# Editing a minibinder against an eCIS core domain protein

The target is an eCIS core domain-containing protein from Acetobacteraceae.

Target sequence: MWRSLMLASLAWTLPARAQPAIAPGLLDYAGTALAHLIERTRGQAIADGVRPMPAGVYRALLGYFPPALLQRVRFAVGGTRRLSLPMLAFSYGDAKAITLGDVILFKNEQLAETNLKLWAHELTHVMQYQRWGIAGFAERYVRDSGGVEREAIDNAARFAAWLPRRGAGGAA

Starting binder: NELTEEEEKELKSLLIVIVAFWAKKNKVDDAEEAIEKFEKIIKKFRKDPKSYDETIKALQKLFKELIKKK

Predicted complex (target, then binder):
Amino acid sequence: MWRSLMLASLAWTLPARAQPAIAPGLLDYAGTALAHLIERTRGQAIADGVRPMPAGVYRALLGYFPPALLQRVRFAVGGTRRLSLPMLAFSYGDAKAITLGDVILFKNEQLAETNLKLWAHELTHVMQYQRWGIAGFAERYVRDSGGVEREAIDNAARFAAWLPRRGAGGAA
Amino acid sequence: NELTEEEEKELKSLLIVIVAFWAKKNKVDDAEEAIEKFEKIIKKFRKDPKSYDETIKALQKLFKELIKKK
């Protein structure tokens, strides 16, 4: 009973009209749970200390991404509490980075300092968060992670193609 | 050695997400049995903190199998 309704348990115990319909599918619960994990992990990363984008990375991305976005984004390296979203992503997934709203966690320092295509990929997720909010991102991700990731892969490829042509009048 | 309330909530949220991806991949509409298996592991840890590493290893093994399954 309570386990199927962990994040929606209050909704189950309230009058039907006073709460959203209890989601019949596991994906609704997963969207809520993922949103909670993202919010909490973002807060933990900020509390542990986040850094502005490295100057070299900023200069390389300028002209492709809006400057306001580049100036707002923060990053950290690692962040592996034993029972956490980063541990799942880095230790059991093949993730090199994860994006939590406007905070990007990189698996290691070298990725954060040198991997421009990875930055472009994760910044696309920051823009997705700006469009959809954390709850909207989480809902879309559990239902169609392939589509969410496809957009970021494609934009990172476009950035990579753009970068050698920077300053040739084709920038943007 | 004992999980904090916040760590327990985060673990349960992680388990829901992992089970949801597994169920979606395997087209299982109701994954309550899988959720019950994870909750039994968590309850075992809360009853015997000395088995914490074993509990984490068991959860990690289930995570790996569910993520690997296509």

All structures and effects on binding here are computed, reflecting how a model judges the interface, and none is measured.

## The central helix and its neighbours

What do S13L, A31Q and Q60K do together? Binder S13 lies against target A33 and L37, A31 grazes target L26, and Q60 hydrogen-bonds to target Y92.

Result: The design ranks far better and becomes the best design so far. The pose shifts: L13 keeps serine's partners, Q31 meets target G25, and K60 rests on Y92 without the hydrogen bond. Leucine plausibly suits the nonpolar patch better than serine, though the edits share the credit.

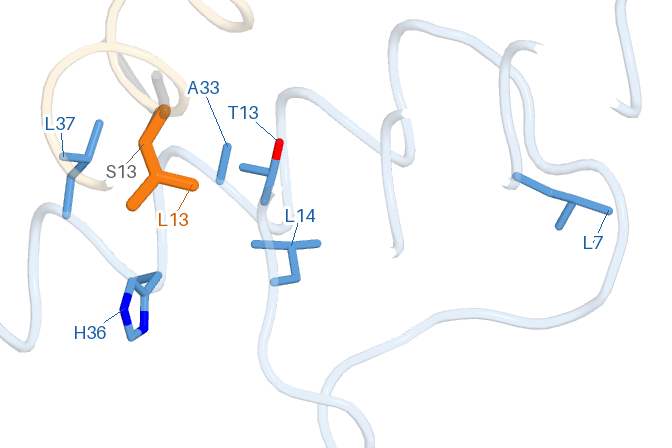
S13L near target A33, H36 and L37, with the old side chain gray, the new one orange and target residues blue. Throughout, dashed lines are the polar contacts of just the one model drawn; the text goes by what most predictions agree on, which may be fewer bonds.

What about I35L with I42Y in the binder's second helix? I35 touches target W2 and M6, while I42 has no lasting contact.

Result: The modelled interaction gets stronger, and both edits are kept. L35 sits against target L7 and Y42 makes no stable contact. Leucine's shape may fit better, or tyrosine may help indirectly.

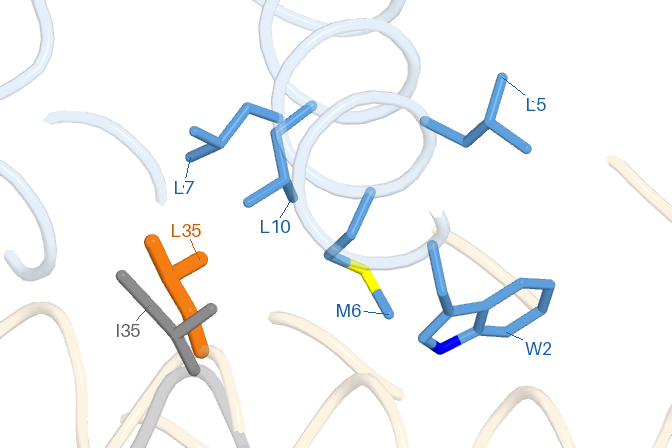
I35L near target W2, M6, L7 and L10.

Is there room for A20L and E32Y? Binder A20 just reaches target A30, and E32 forms a salt bridge with target R3.

Result: This design ranks far worse and is dropped. The model cannot place the binder with confidence, so new contacts are unknown. Crowding at position 20 or the missing charge pair could be responsible.

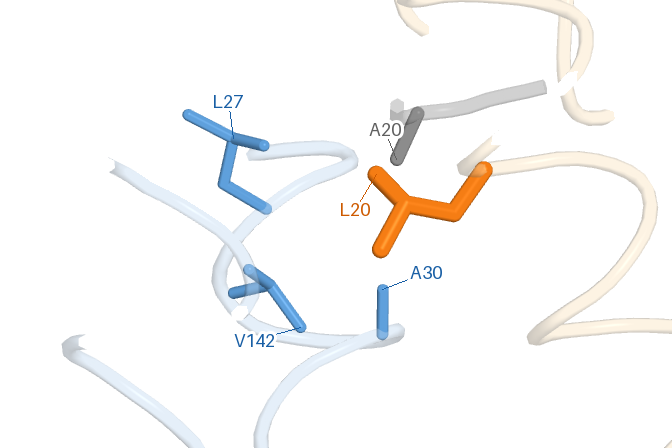
A20L near target L27, A30 and V142.

How do K9I, K12Q, Q31M and E39W fare? Binder K9 brushes target W12 and R40, and K12 hydrogen-bonds to target S9. Q31 skims target A23 and Y29, and E39 touches target W2 and M6.

Result: A weaker binder is expected, so the edits are discarded. M31 packs against target G25, L26 and Y29, Q12 meets M6 and I9 grazes R40, but W39 finds no partner. The new packing may not repay the contacts given up.

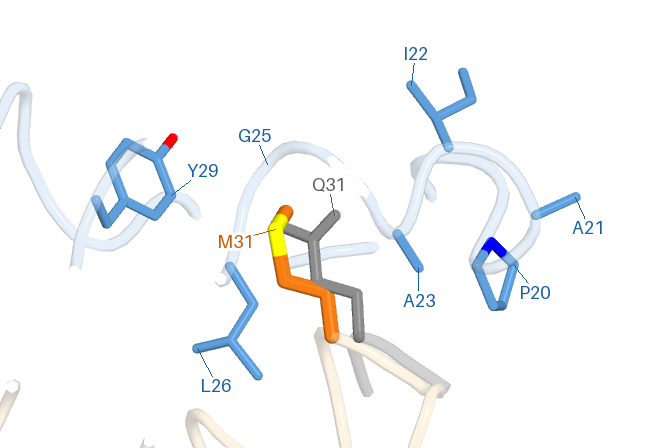
Q31M near target G25, L26 and Y29.

## Around target R82, L83 and Y92

What follows from K9E, F21M, D53K and I56L? Binder K9 lightly touches target W12 and R40, and F21 lies on target Y141 and V142. D53 pairs with target R82, while I56 contacts target L83, M87 and Y92.

Result: It ranks better and becomes the best design so far. E9 grazes target T13 and R40, M21 keeps phenylalanine's partners, and L56 retains only L83. K53 leaves R82, which now bonds with binder E2 and E7. That exchange of partners may contribute.

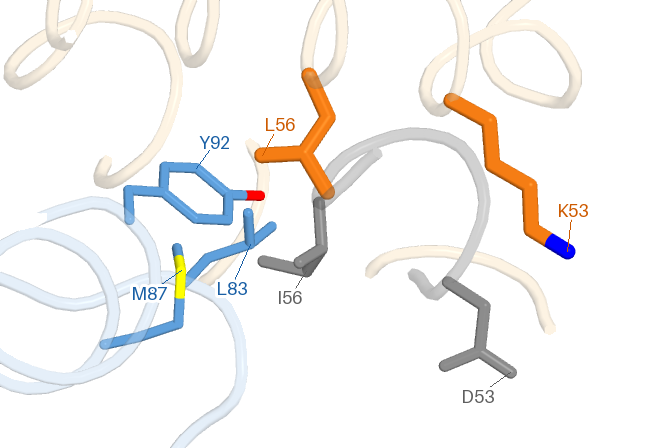
I56L and D53K near target L83, M87 and Y92, with the old binder overlaid on the new pose.

What happens with E9K, E32K, L35I and K60D? Binder E9 skims target T13 and R40, and E32 brushes the target's N-terminus, including R3. L35 contacts target M6, L7 and L10, and K60 rests on target Y92.

Result: The modelled interaction gets much weaker, and nothing carries forward. D60 still meets Y92, but K9, K32 and I35 have no stable contacts. Lysines near target arginines may be repelled, and the nonpolar packing at 35 is gone.

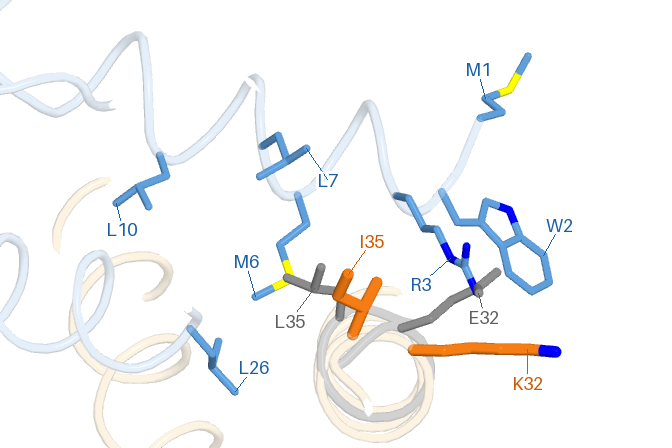
L35I and E32K near target R3, M6, L7 and L10.

What do L13V and L35S change? Binder L13 covers target A33, H36 and L37, and L35 lies against target M6, L7 and L10.

Result: The pair ranks worse and is set aside. V13 no longer reaches H36, and S35 loses its partners. Both smaller side chains probably bury less nonpolar surface.

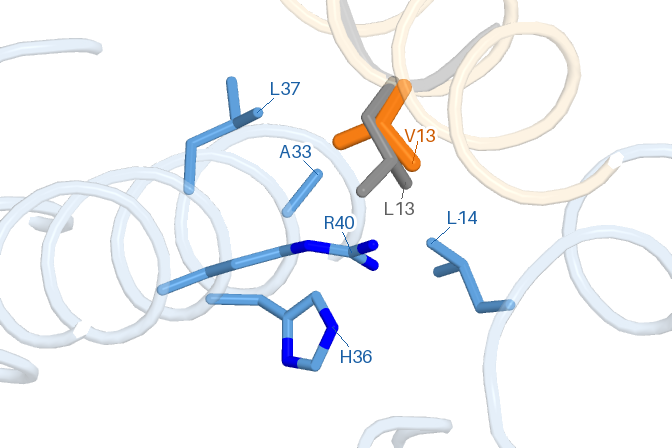
L13V near target A33, H36 and L37.

How do arginines fare, in E2R and K60R? The backbone of binder E2 hydrogen-bonds to target R82, and K60 leans on target Y92.

Result: This design is expected to be a weaker binder and is dropped. In a shifted pose, R60 keeps Y92 and adds a hydrogen bond to the backbone of target S91, but R2 loses R82. Repulsion between those like charges could outweigh the added bond.

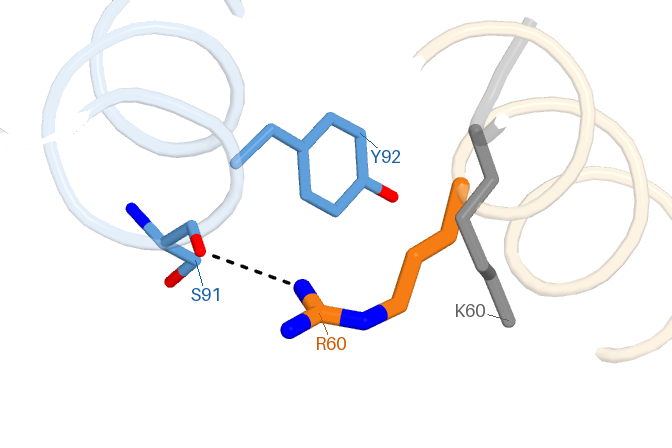
K60R near target S91 and Y92, with the old binder overlaid on the new pose.

## The first helix and its surroundings

What comes of K12Y and K43D? Binder K12 touches target T13, and K43 has no regular partner.

Result: The design ranks better and is now the best design so far. Y12 only grazes target L10, and D43 makes no stable contact. The pose shifts, bringing binder E10 onto target L83 and binder I16 onto target A30. The edited residues' own contacts do not explain the gain.

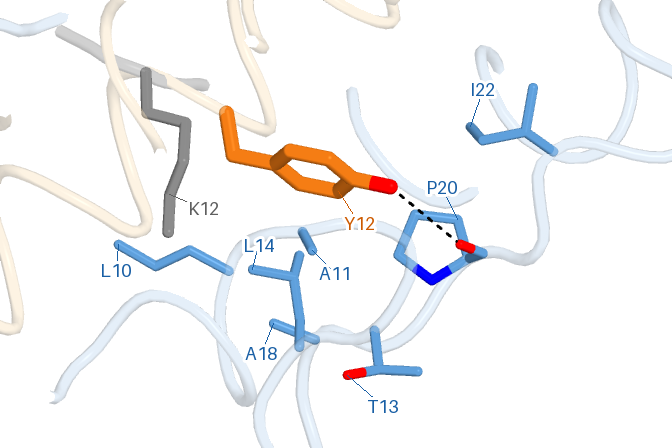
K12Y near target L10, T13 and L14.

What do W22F and Y52F do? Binder W22 has no lasting target contact, and Y52 hydrogen-bonds to target R82.

Result: A much weaker binder is predicted, and both edits are discarded. Neither phenylalanine holds a contact, and in the shifted pose binder E10 and L56 leave target L83. Losing tyrosine's hydroxyl may matter, as may a change in the binder's internal packing at 22.

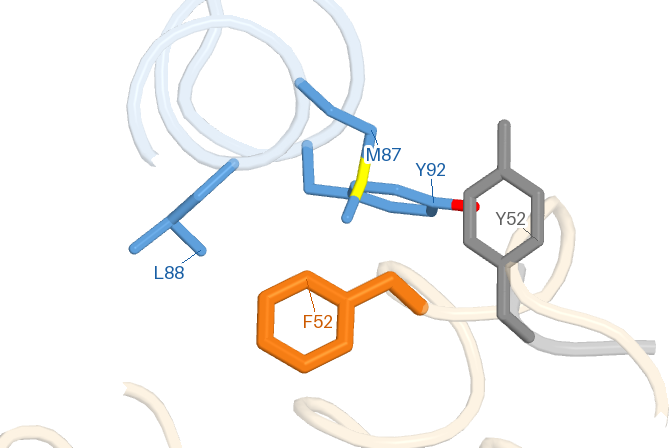
Y52F near target M87, L88 and Y92, with the old binder overlaid on the new pose.

And E8L, I16K and P49K? Binder E8 touches target M6, I16 sits on target Y29 and A30, and P49 lies in a loop without a partner.

Result: The modelled interaction weakens greatly, so the edits are not kept. The pose moves, K16 meets target A33 instead, and L8 and K49 have no stable contacts. A charge at 16 probably suits this nonpolar surface poorly.

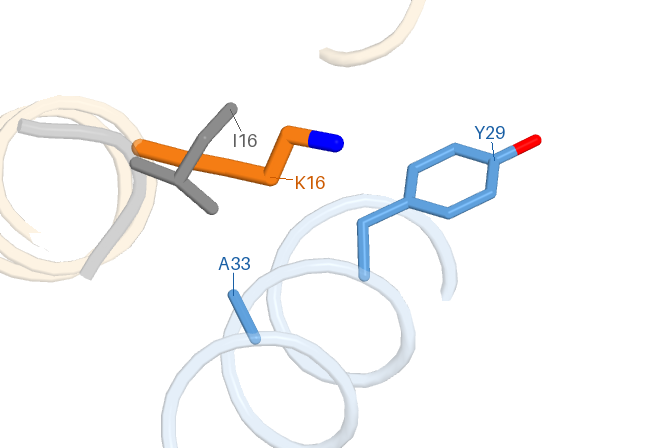
I16K near target Y29 and A33, with the old binder overlaid on the new pose.

What is the effect of A20G, K44E and E65K? Binder A20 now packs against target L26, while K44 and E65 have no steady partners.

Result: It ranks worse and is dropped. The pose shifts, G20 only skims target L26, L27 and A30, and positions 44 and 65 remain unpaired. Glycine removes a methyl group and may loosen the helix.

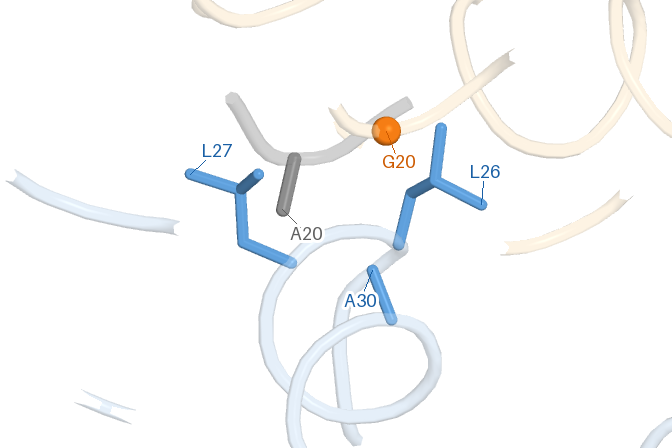
A20G near target L26, L27 and A30.

What if A20G comes with Y52F? Binder A20 touches target L26, and Y52 hydrogen-bonds to target R82.

Result: This combination ranks far worse and is also discarded. G20 again makes only glancing contacts, while F52 packs against target L83 without the R82 bond. Both designs carrying Y52F fall sharply, which suggests a role for the hydroxyl without isolating it.

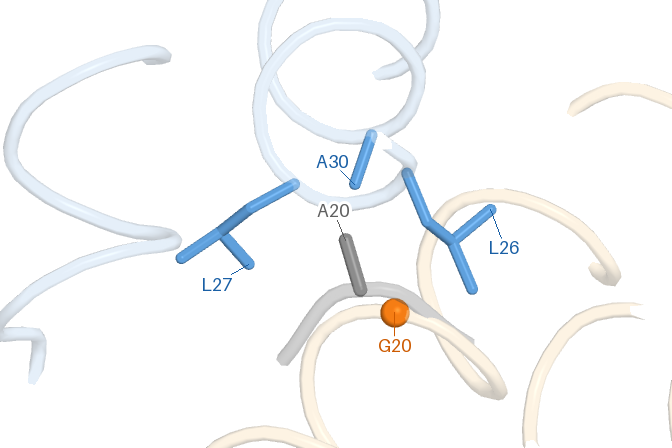
A20G near target L26, L27 and A30.

How do L3V, E8M and L35I compare? Binder L3 contacts target L83, E8 contacts target M6, and L35 now just brushes target L26.

Result: The design is expected to be a far weaker binder and is set aside. V3 and M8 lose their partners, and I35 grazes target L7. As the pose shifts, binder E2 and E7 lose their bonds to target R82, so a loosened binder N-terminus may be the cause.

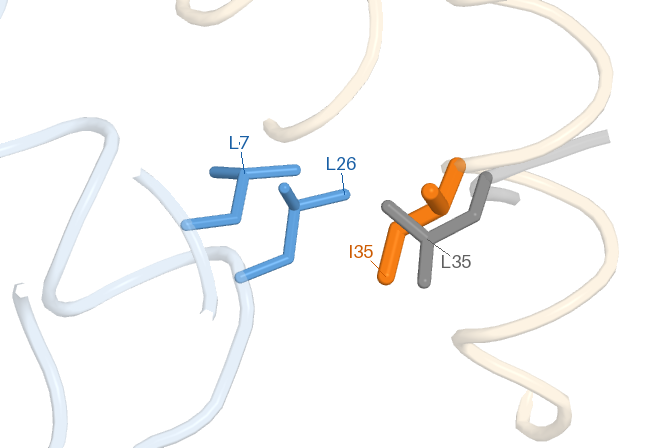
L35I near target L7 and L26, with the old binder overlaid on the new pose.

What happens with E6N, E10W, L13F and E39M? Binder E6 hydrogen-bonds to target Q44, and E10 touches target L37 and L83 while pairing with target R40. L13 lies on target A33 and L37, and E39 has no partner.

Result: The modelled interaction gets far weaker, and the edits are dropped. N6 bonds to R40, W10 meets target L37 and S84, F13 adds target H36, and M39 stays unpaired. The rings may fit poorly, and neither can replace E10's salt bridge.

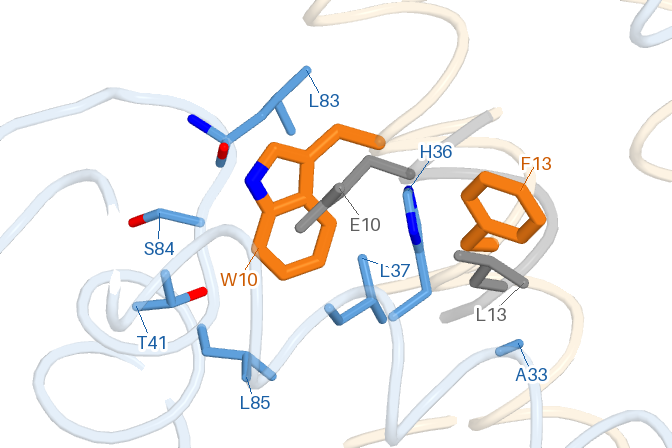
E10W and L13F near target A33, H36, L37 and S84.

What do L13I and Y52L bring? Binder L13 covers target A33 and L37, and Y52 hydrogen-bonds to target R82.

Result: The design ranks worse and is not kept. I13 retains both partners and adds target M6, but L52 has no stable contact. The missing R82 bond is again a plausible cause, although isoleucine's branching may also count.

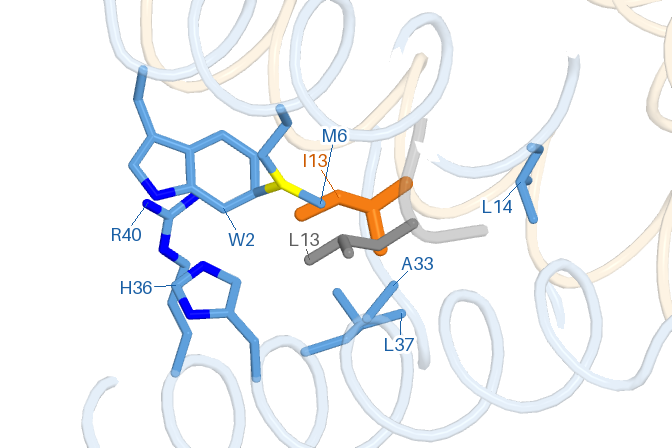
L13I near target M6, A33 and L37.

## What this target wants

The best design overall is the one that introduces K12Y and K43D, and it also carries K9E, S13L, F21M, A31Q, I35L, I42Y, D53K, I56L and Q60K. It ranks far better than the start, with a confidently predicted interface.

Its sequence: NELTEEEEEELYLLLIVIVAMWAKKNKVDDQEEALEKFEKIYDKFRKDPKSYKETLKALKKLFKELIKKK

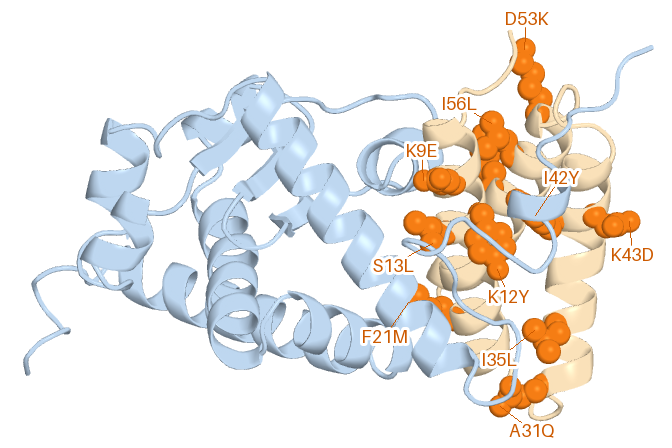
The whole final complex, with the target pale blue, the binder pale orange and side chains that differ from the start as orange spheres.

Because edits always come in groups, these preferences are inferences. The predictions favor a nonpolar face on the binder's first helix: L13, L14, I16 and V17 against target Y29, A30, A33, L34 and L37. Small A20 meets target L26, and M21 meets target Y141 and V142.

They also favor acidic partners for the target's arginines, with binder E7 at R82 and binder E9 and E10 at R40. Binder Y52 adds a hydrogen bond to R82. Binder L3 and L56 cover target L83, while binder K60 and F63 lie against target Y92. Leucine is favored at binder position 35, although its contacts vary.

The predictions discourage replacing binder L13, L35 or Y52, putting glycine or leucine at 20, charging position 16, removing the acid at 10, and placing positive side chains beside the target's arginines.